# A nanobody against a DUF2829 domain-containing protein

The nanobody covers a patch of a DUF2829 domain-containing protein from Enterobacteriaceae where hydrophobic and acidic side chains lie side by side. One helical stretch offers leucines and an aspartate, another offers a tyrosine and a glutamate, and a loop and a strand complete the surface.

Target: MDINYVYNTLENNPEMIGQREGSADFVTYEPDESEEGGVFVVNDMKGGMAPFEPSLDDLLADNWVCHA

Starting nanobody: EVQLVESGGGVVQPGGSLRLSCAASGFTFSNYSDYWYRQAAGIERELIASISSGGSTKYADSVKGRFTISRDNSENTMYLQMNSLRAEDTGLYYCVKALIEYGRGRPMLIDVHWGQGTLVTVSS

Structure prediction before any mutation:
Amino acid sequence: MDINYVYNTLENNPEMIGQREGSADFVTYEPDESEEGGVFVVNDMKGGMAPFEPSLDDLLADNWVCHA
Amino acid sequence: EVQLVESGGGVVQPGGSLRLSCAASGFTFSNYSDYWYRQAAGIERELIASISSGGSTKYADSVKGRFTISRDNSENTMYLQMNSLRAEDTGLYYCVKALIEYGRGRPMLIDVHWGQGTLVTVSS
Repeated sequence: MDINYVYNTLENNPEMIGQREGSADFVTYEPDESEEGGVFVVNDMKGGMAPFEPSLDDLLADNWVCHA
Repeated sequence: EVQLVESGGGVVQPGGSLRLSCAASGFTFSNYSDYWYRQAAGIERELIASISSGGSTKYADSVKGRFTISRDNSENTMYLQMNSLRAEDTGLYYCVKALIEYGRGRPMLIDVHWGQGTLVTVSS
């Protein structure tokens, strides 16, 4: 699936994560009640967290999956 | 029809230099980000350089300090200056123009165009 699938799935199911096949990093969604909604966060294997800023490769990828 | 056409590839000795050009035809690209990729035979493509719509540049570690991306928006052309070339730089080099917009704080790919590629061979 593409990255828009990740955005939509996590916005509707904030308990799930998004991930590219073969990547250890994963994307989570932190909802917010503001009109701008929540934020997407990339998480690494070492517990590091940063705002999710997708690369062009992430935006072009079709190997996104979502799971609980 | 929109087309990106790369030029400037060729055969060069190690330590040499090449300058690649990517000319867009049929359309003027406002607010697009520009990218150079390369692909050696049998491996996945590698993003090697980018320049954002605002002019911010990024480079892969494998080329940092040797390659420079630039563009001329008045000519709708981007460039890749490649210095101190090595055998491992051999591959098909192609340009990409992408329009990325932030809708509700999330980046979305709105449009993308790919060039066909120009071959660079670094060989003694």

Residues are numbered sequentially along each chain, without an antibody numbering scheme. At the start, the binder's framework and its CDR1 and CDR3 loops gather around target Leu56, Asp57, Leu59 and Leu60, while CDR3 also reaches target Tyr7, Glu11 and Pro54. All structures and outcomes here come from computing and comparing models, and none is measured. Every mutation is in the binder, and each variant is built on the running best and compared with it.

## CDR3 and CDR1 across the two helical stretches

V96L/R106Y changes binder Val96, which only grazes target Leu56, and Arg106, which lies against target Tyr7 and forms a salt bridge with Glu11. The pair is predicted to be harmless, and the starting design remains the running best. Leu96 meets target Leu60, while Tyr106 rests on Tyr7 and Phe40 and hydrogen-bonds to Glu11. Binder Leu47 also reaches Leu56, and binder Arg104 takes up a salt bridge with Glu11, which may compensate for the charge removed.

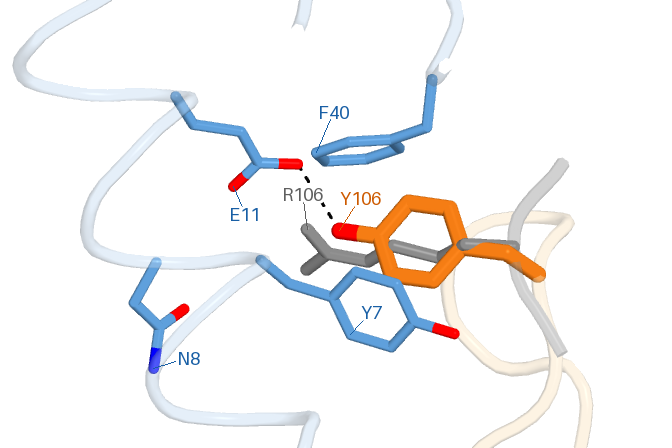
R106Y, with the old side chain in gray, the new one in orange, and target Tyr7, Asn8, Glu11 and Phe40 in blue. The close-ups each come from a single predicted structure, whose polar contacts are dashed; the description keeps to bonds found in a majority of the models.

Y35F/I100V/R106L/L109I alters Arg106 together with binder residues on the target's leucines: Tyr35 on Leu56, Ile100 on Leu59, and Leu109 on Leu59 and Leu60. This variant is predicted to bind far more weakly. It has no reliable placement on the target, so its contacts cannot be read. Leucine cannot pair with Glu11 as arginine does, but no single mutation can be blamed.

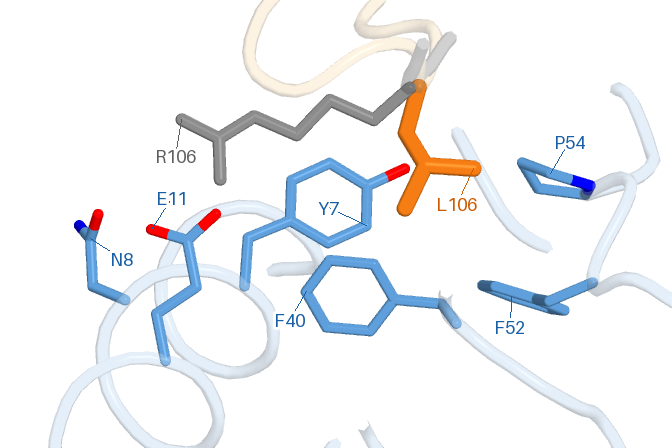
R106L beside target Tyr7, Glu11, Phe40 and Pro54.

Y35V/V96P/I100P/L109V replaces the binder side chains facing target Leu56 (Tyr35 and, marginally, Val96), Leu59 (Ile100 and Leu109) and Leu60 (Leu109). The modelled interface deteriorates sharply, and again no dependable arrangement emerges. Proline restricts the backbone and lacks an amide hydrogen, so the prolines may distort CDR3, although the shorter side chains could also contribute.

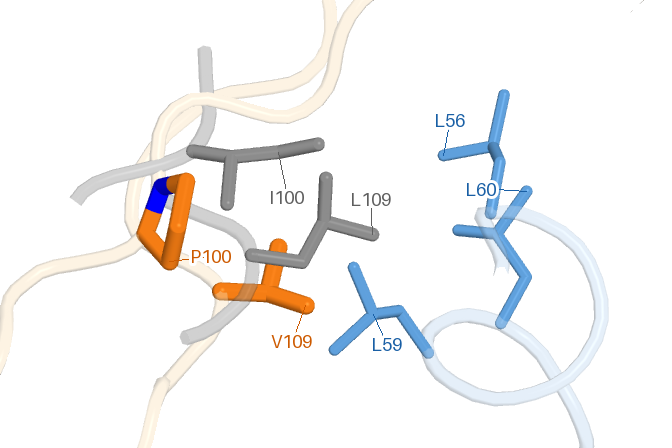
L109V and I100P with target Leu56, Leu59 and Leu60.

Y102R changes a CDR3 tyrosine that has no consistent contact with the target. The mutation is computed to be favorable and joins the running best. Arg102 finds no steady partner either, and binder Leu109 and Val112 lose touch with target Leu59 and Leu60, respectively. The contacts do not explain the gain, though a positive charge may suit this acidic surface, with target Glu53 nearby.

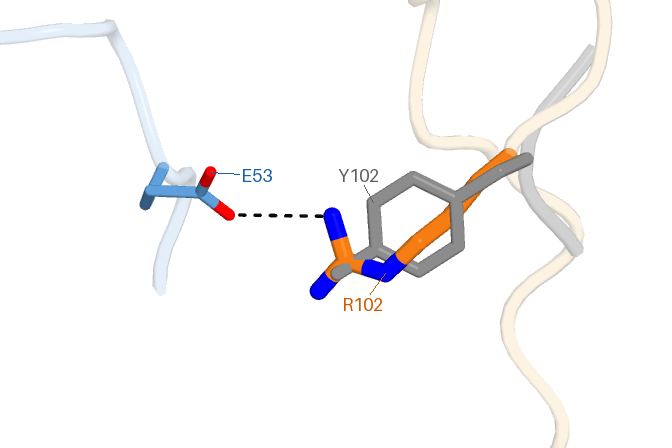
Y102R and target Glu53.

## Around the leucine patch, Glu11 and CDR2

Y35F removes the hydroxyl from the binder ring that rests on target Leu56. Predicted binding is about the same, so the running best keeps tyrosine. Phe35 still lies against Leu56, which suggests that the ring does the useful work.

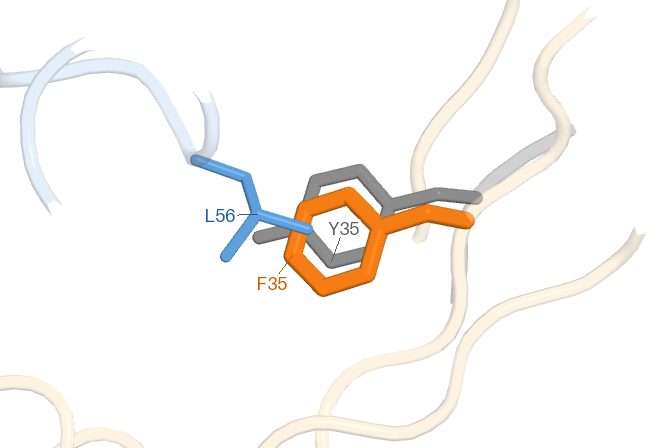
Y35F next to target Leu56.

L109W puts tryptophan in place of binder Leu109, which in the running best sits against target Leu56 and Leu60. The variant is expected to be a much weaker binder. It cannot be placed with confidence, plausibly because the broad indole ring does not fit among the target's leucines.

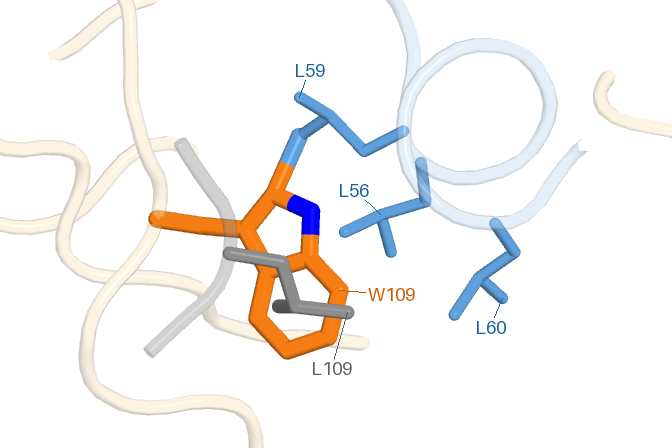
L109W with target Leu56, Leu59 and Leu60.

I100V/R106Q shortens binder Ile100, which touches target Leu59, and neutralizes Arg106, which now lies along Tyr7 and Glu11, hydrogen-bonds to Asn8 and keeps its salt bridge. Together the mutations are predicted to be harmful. Val100 still reaches Leu59, and binder Ala98 picks up Leu56. Gln106 rests on Tyr7 and Phe40 but has no link to Asn8 or Glu11. Losing those polar interactions is the likelier cause, although neither mutation is tested alone.

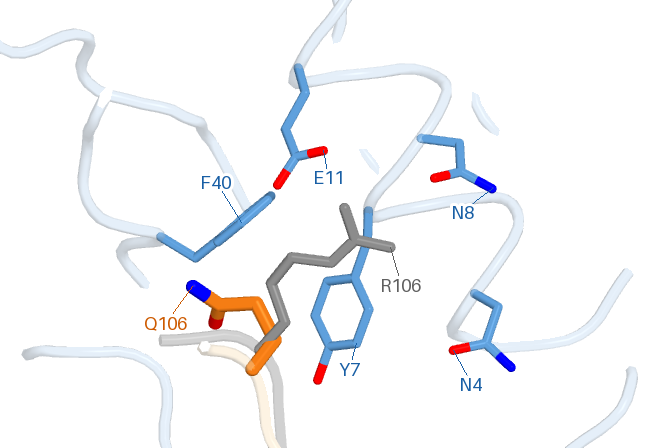
R106Q among target Asn4, Tyr7, Asn8, Glu11 and Phe40.

S53T adds a methyl group to binder Ser53, a CDR2 residue with no lasting target contact. It is computed to be neutral and is not carried forward. Thr53 also stays clear of the target, which probably accounts for the indifference. Binder Trp114 loses its contact with target Leu60 at no evident cost.

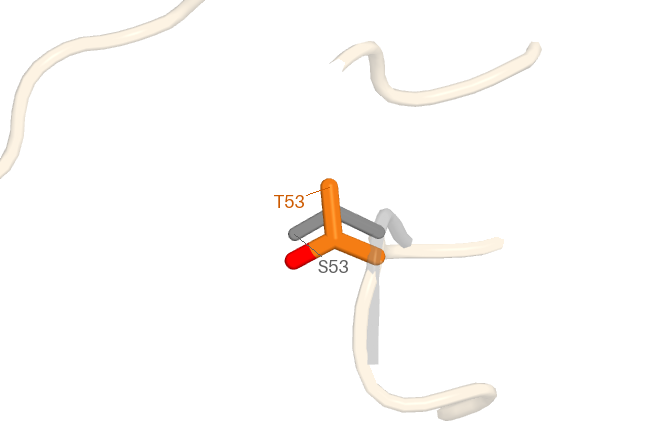
S53T, with no target residue close enough to be drawn.

L109F places a phenyl ring where binder Leu109 meets target Leu56 and Leu60. This mutation is computed to be strongly unfavorable, and no trustworthy binding geometry results. Both phenylalanine and tryptophan are hydrophobic, so the likely problem is the size and flat shape of an aromatic ring.

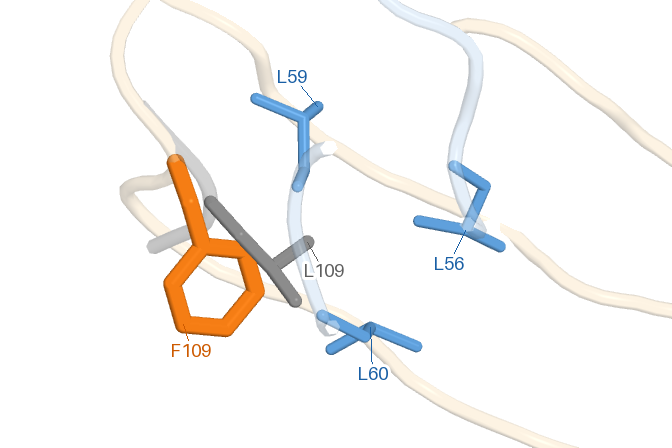
L109F with target Leu56, Leu59 and Leu60.

L109V trims the same binder leucine, again starting from its contacts with target Leu56 and Leu60. The change is predicted to be harmless, though the running best retains leucine. Val109 touches Leu59 and Leu60, while binder Trp114 comes away from Leu60. The site appears to accept a smaller aliphatic group much more readily than a larger aromatic one.

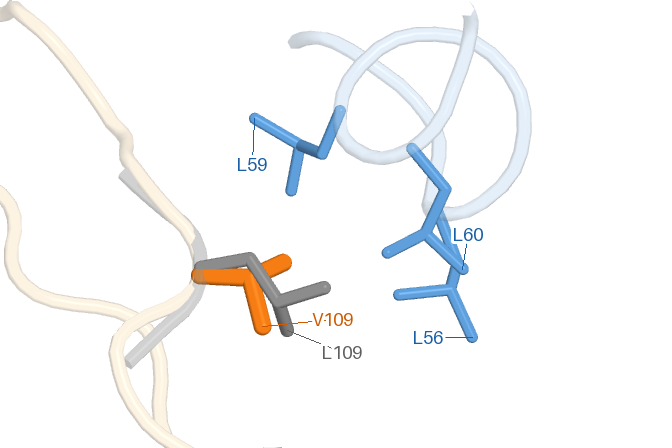
L109V with target Leu56, Leu59 and Leu60.

## The target loop at Pro54 and neighboring Leu56

S33A/P107F changes binder Ser33, which has no steady partner, and Pro107, which lies on target Pro54 and makes a backbone hydrogen bond to Tyr7. The modelled interface improves, and both mutations enter the running best. Phe107 preserves the hydrogen bond and spreads across target Glu53 and Pro54, while binder Leu109 regains Leu59. Ala33 remains out of steady contact, so position 107 is the more plausible source of the gain, but this pair cannot establish that.

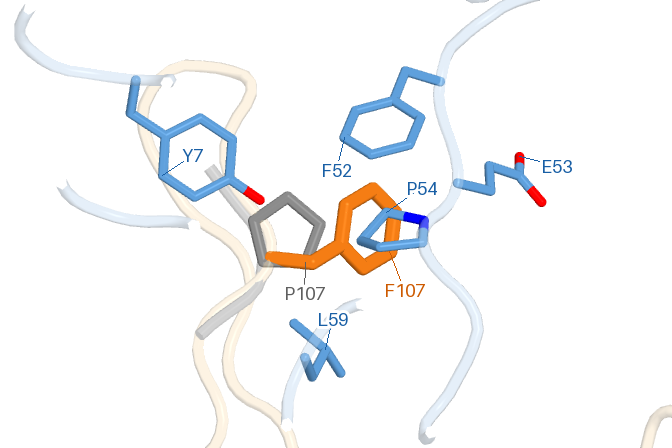
P107F near target Tyr7, Phe52, Glu53, Pro54 and Leu59.

F107S/M108V replaces the binder ring covering target Glu53 and Pro54, along with Met108, which just brushes Leu59. The variant is predicted to bind more weakly. Ser107 keeps the backbone bond to Tyr7 and the contact with Pro54 but no longer reaches Glu53. Val108 stays at the fringe of Leu59, and binder Val96 loses a contact with Leu56. A small polar serine may be a poor substitute for a hydrophobic side chain, though M108V could share the responsibility.

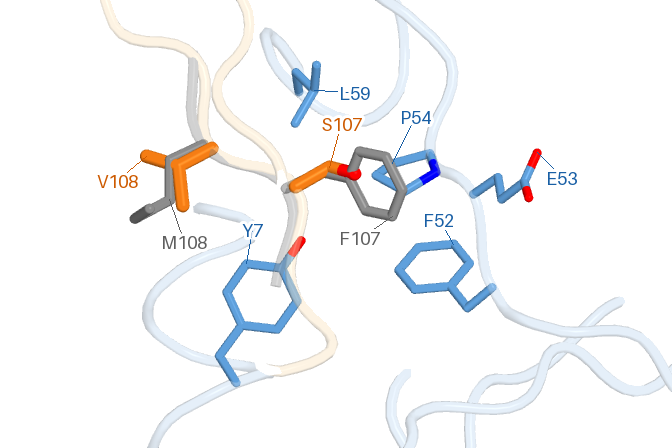
F107S and M108V near target Tyr7, Glu53, Pro54 and Leu59.

Y35V exchanges the binder's aromatic ring on target Leu56 for a short, branched side chain. It is computed to be unfavorable. Val35 touches Leu60 instead, and the framework contacts rearrange. Binder Tyr37 shifts its packing from Leu56 and Asp57 to Leu60, Arg45 hydrogen-bonds to the Leu60 backbone, and Leu47 meets Leu56. The ring at position 35 thus seems to help hold the nanobody in register on this helix.

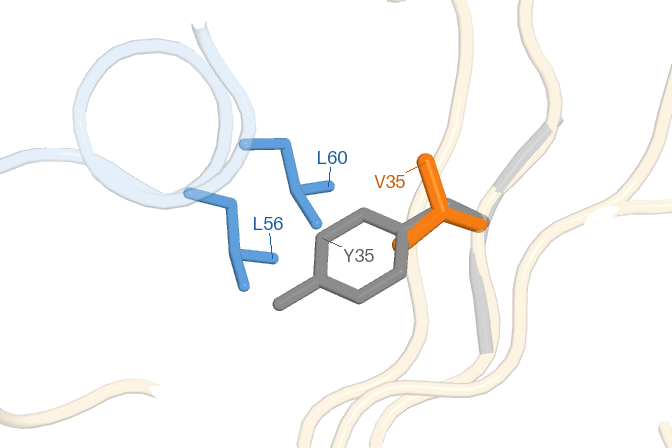
Y35V with target Leu56 and Leu60, the old binder laid onto the new pose.

F107P restores the starting proline in place of the binder phenylalanine on target Glu53 and Pro54, leaving Ala33 as it is. The result is expected to be a weaker binder. Pro107 holds the Tyr7 hydrogen bond and the Pro54 contact but gives up Glu53, and added packing of binder Arg106 against Glu11 and Phe40 does not make up the difference. This single mutation shows that the predictions prefer phenylalanine to proline here, perhaps for its larger surface or its different backbone geometry.

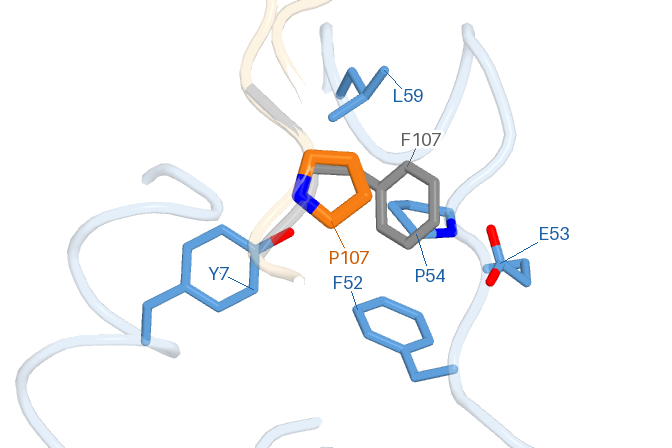
F107P near target Tyr7, Phe52, Glu53, Pro54 and Leu59.

S52T/G103I/F107V/M108I changes binder Ser52 and Gly103, neither in regular contact with the target, plus Phe107 on Glu53 and Pro54 and Met108 at the edge of Leu59. The combination is predicted to bind more tightly and becomes the running best. Val107 retains the Tyr7 backbone bond and the Pro54 contact, Ile108 skims Tyr7 and Leu59, and Thr52 and Ile103 have no steady partners. Binder Arg102 now forms a salt bridge with target Glu53. A compact residue at 107 may leave room for that pairing, or replacing glycine may stiffen CDR3, but the credit belongs to the set as a whole.

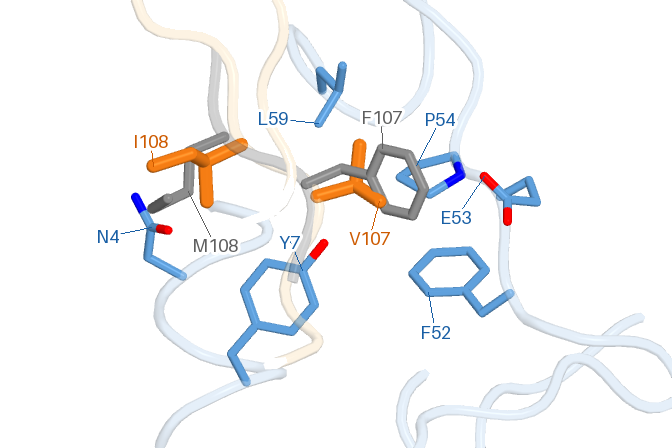
F107V and M108I near target Tyr7, Glu53, Pro54 and Leu59.

Y35P substitutes proline for the binder tyrosine on target Leu56. It is predicted to be very harmful. Pro35 still touches Leu56, and binder Val112 gains a contact there too, so the contacts alone do not account for the drop. Proline probably disturbs the local strand in addition to removing the ring.

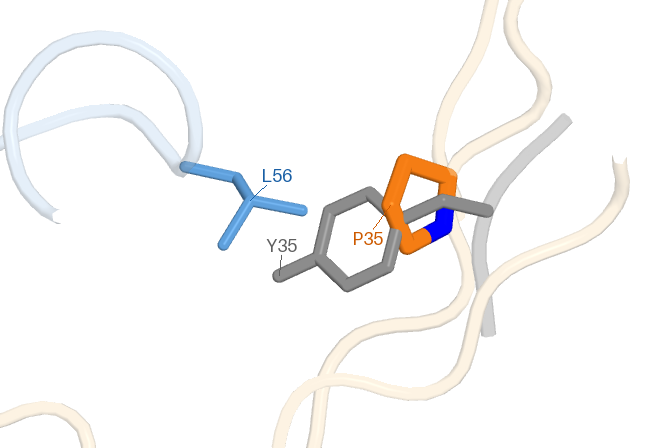
Y35P next to target Leu56.

V107L lengthens binder Val107, which sits on target Pro54 and has the backbone bond to Tyr7. The modelled interface deteriorates, and valine stays. Leu107 keeps both interactions and also touches Glu53, as phenylalanine does, so reaching Glu53 is not sufficient for a gain. The contacts leave this result unexplained. One possibility is that valine and phenylalanine favor an extended backbone more than leucine, serine or proline do.

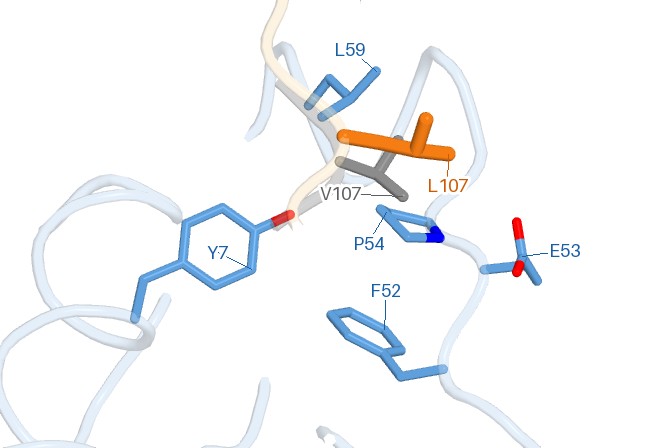
V107L near target Tyr7, Phe52, Glu53, Pro54 and Leu59.

## The whole interface

The best design overall carries S33A/S52T/Y102R/G103I/P107V/M108I relative to the start. It is predicted to bind far more tightly than the starting nanobody, and its interface is modelled with moderate confidence.

Final nanobody: EVQLVESGGGVVQPGGSLRLSCAASGFTFSNYADYWYRQAAGIERELIASITSGGSTKYADSVKGRFTISRDNSENTMYLQMNSLRAEDTGLYYCVKALIERIRGRVILIDVHWGQGTLVTVSS

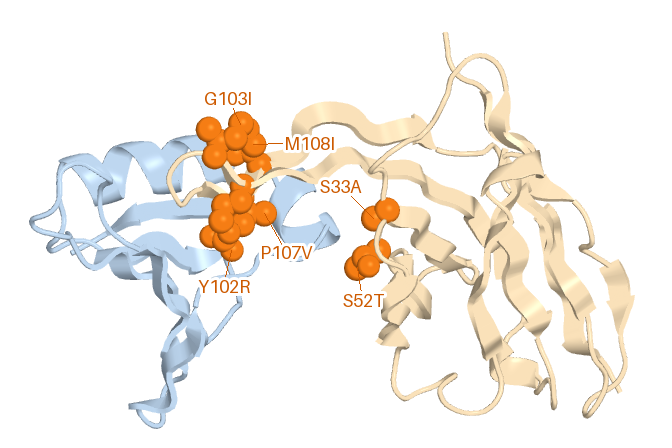
The final complex, with the target in pale blue, the binder in pale orange, and side chains that differ from the start as orange spheres.

The predictions favor a binder that covers target Leu56, Leu59 and Leu60 with well-fitted hydrophobic groups, here from Tyr35, Tyr37, Ala98, Ile100 and Leu109, with Tyr37 also hydrogen-bonding to target Asp57. Binder position 35 does best with an aromatic ring, either tyrosine or phenylalanine, whereas position 109 suits an aliphatic leucine or valine.

Around that patch, the models favor positive charge facing the target's glutamates: binder Arg102 toward Glu53, and Arg106 toward Glu11 while also engaging Tyr7 and Asn8. Tyrosine at 106 is tolerated in a variant where Glu11 keeps polar partners. Position 107 supplies a backbone hydrogen bond to Tyr7 and covers Pro54, with valine or phenylalanine preferred, each in its own sequence background.

The predictions argue against aromatic bulk at 109, valine or proline at 35, and proline or leucine at 107. More tentatively, because the evidence comes from combined mutations, they also disfavor serine at 107, prolines at 96 and 100, and changes at 106 that leave target Glu11 without a partner.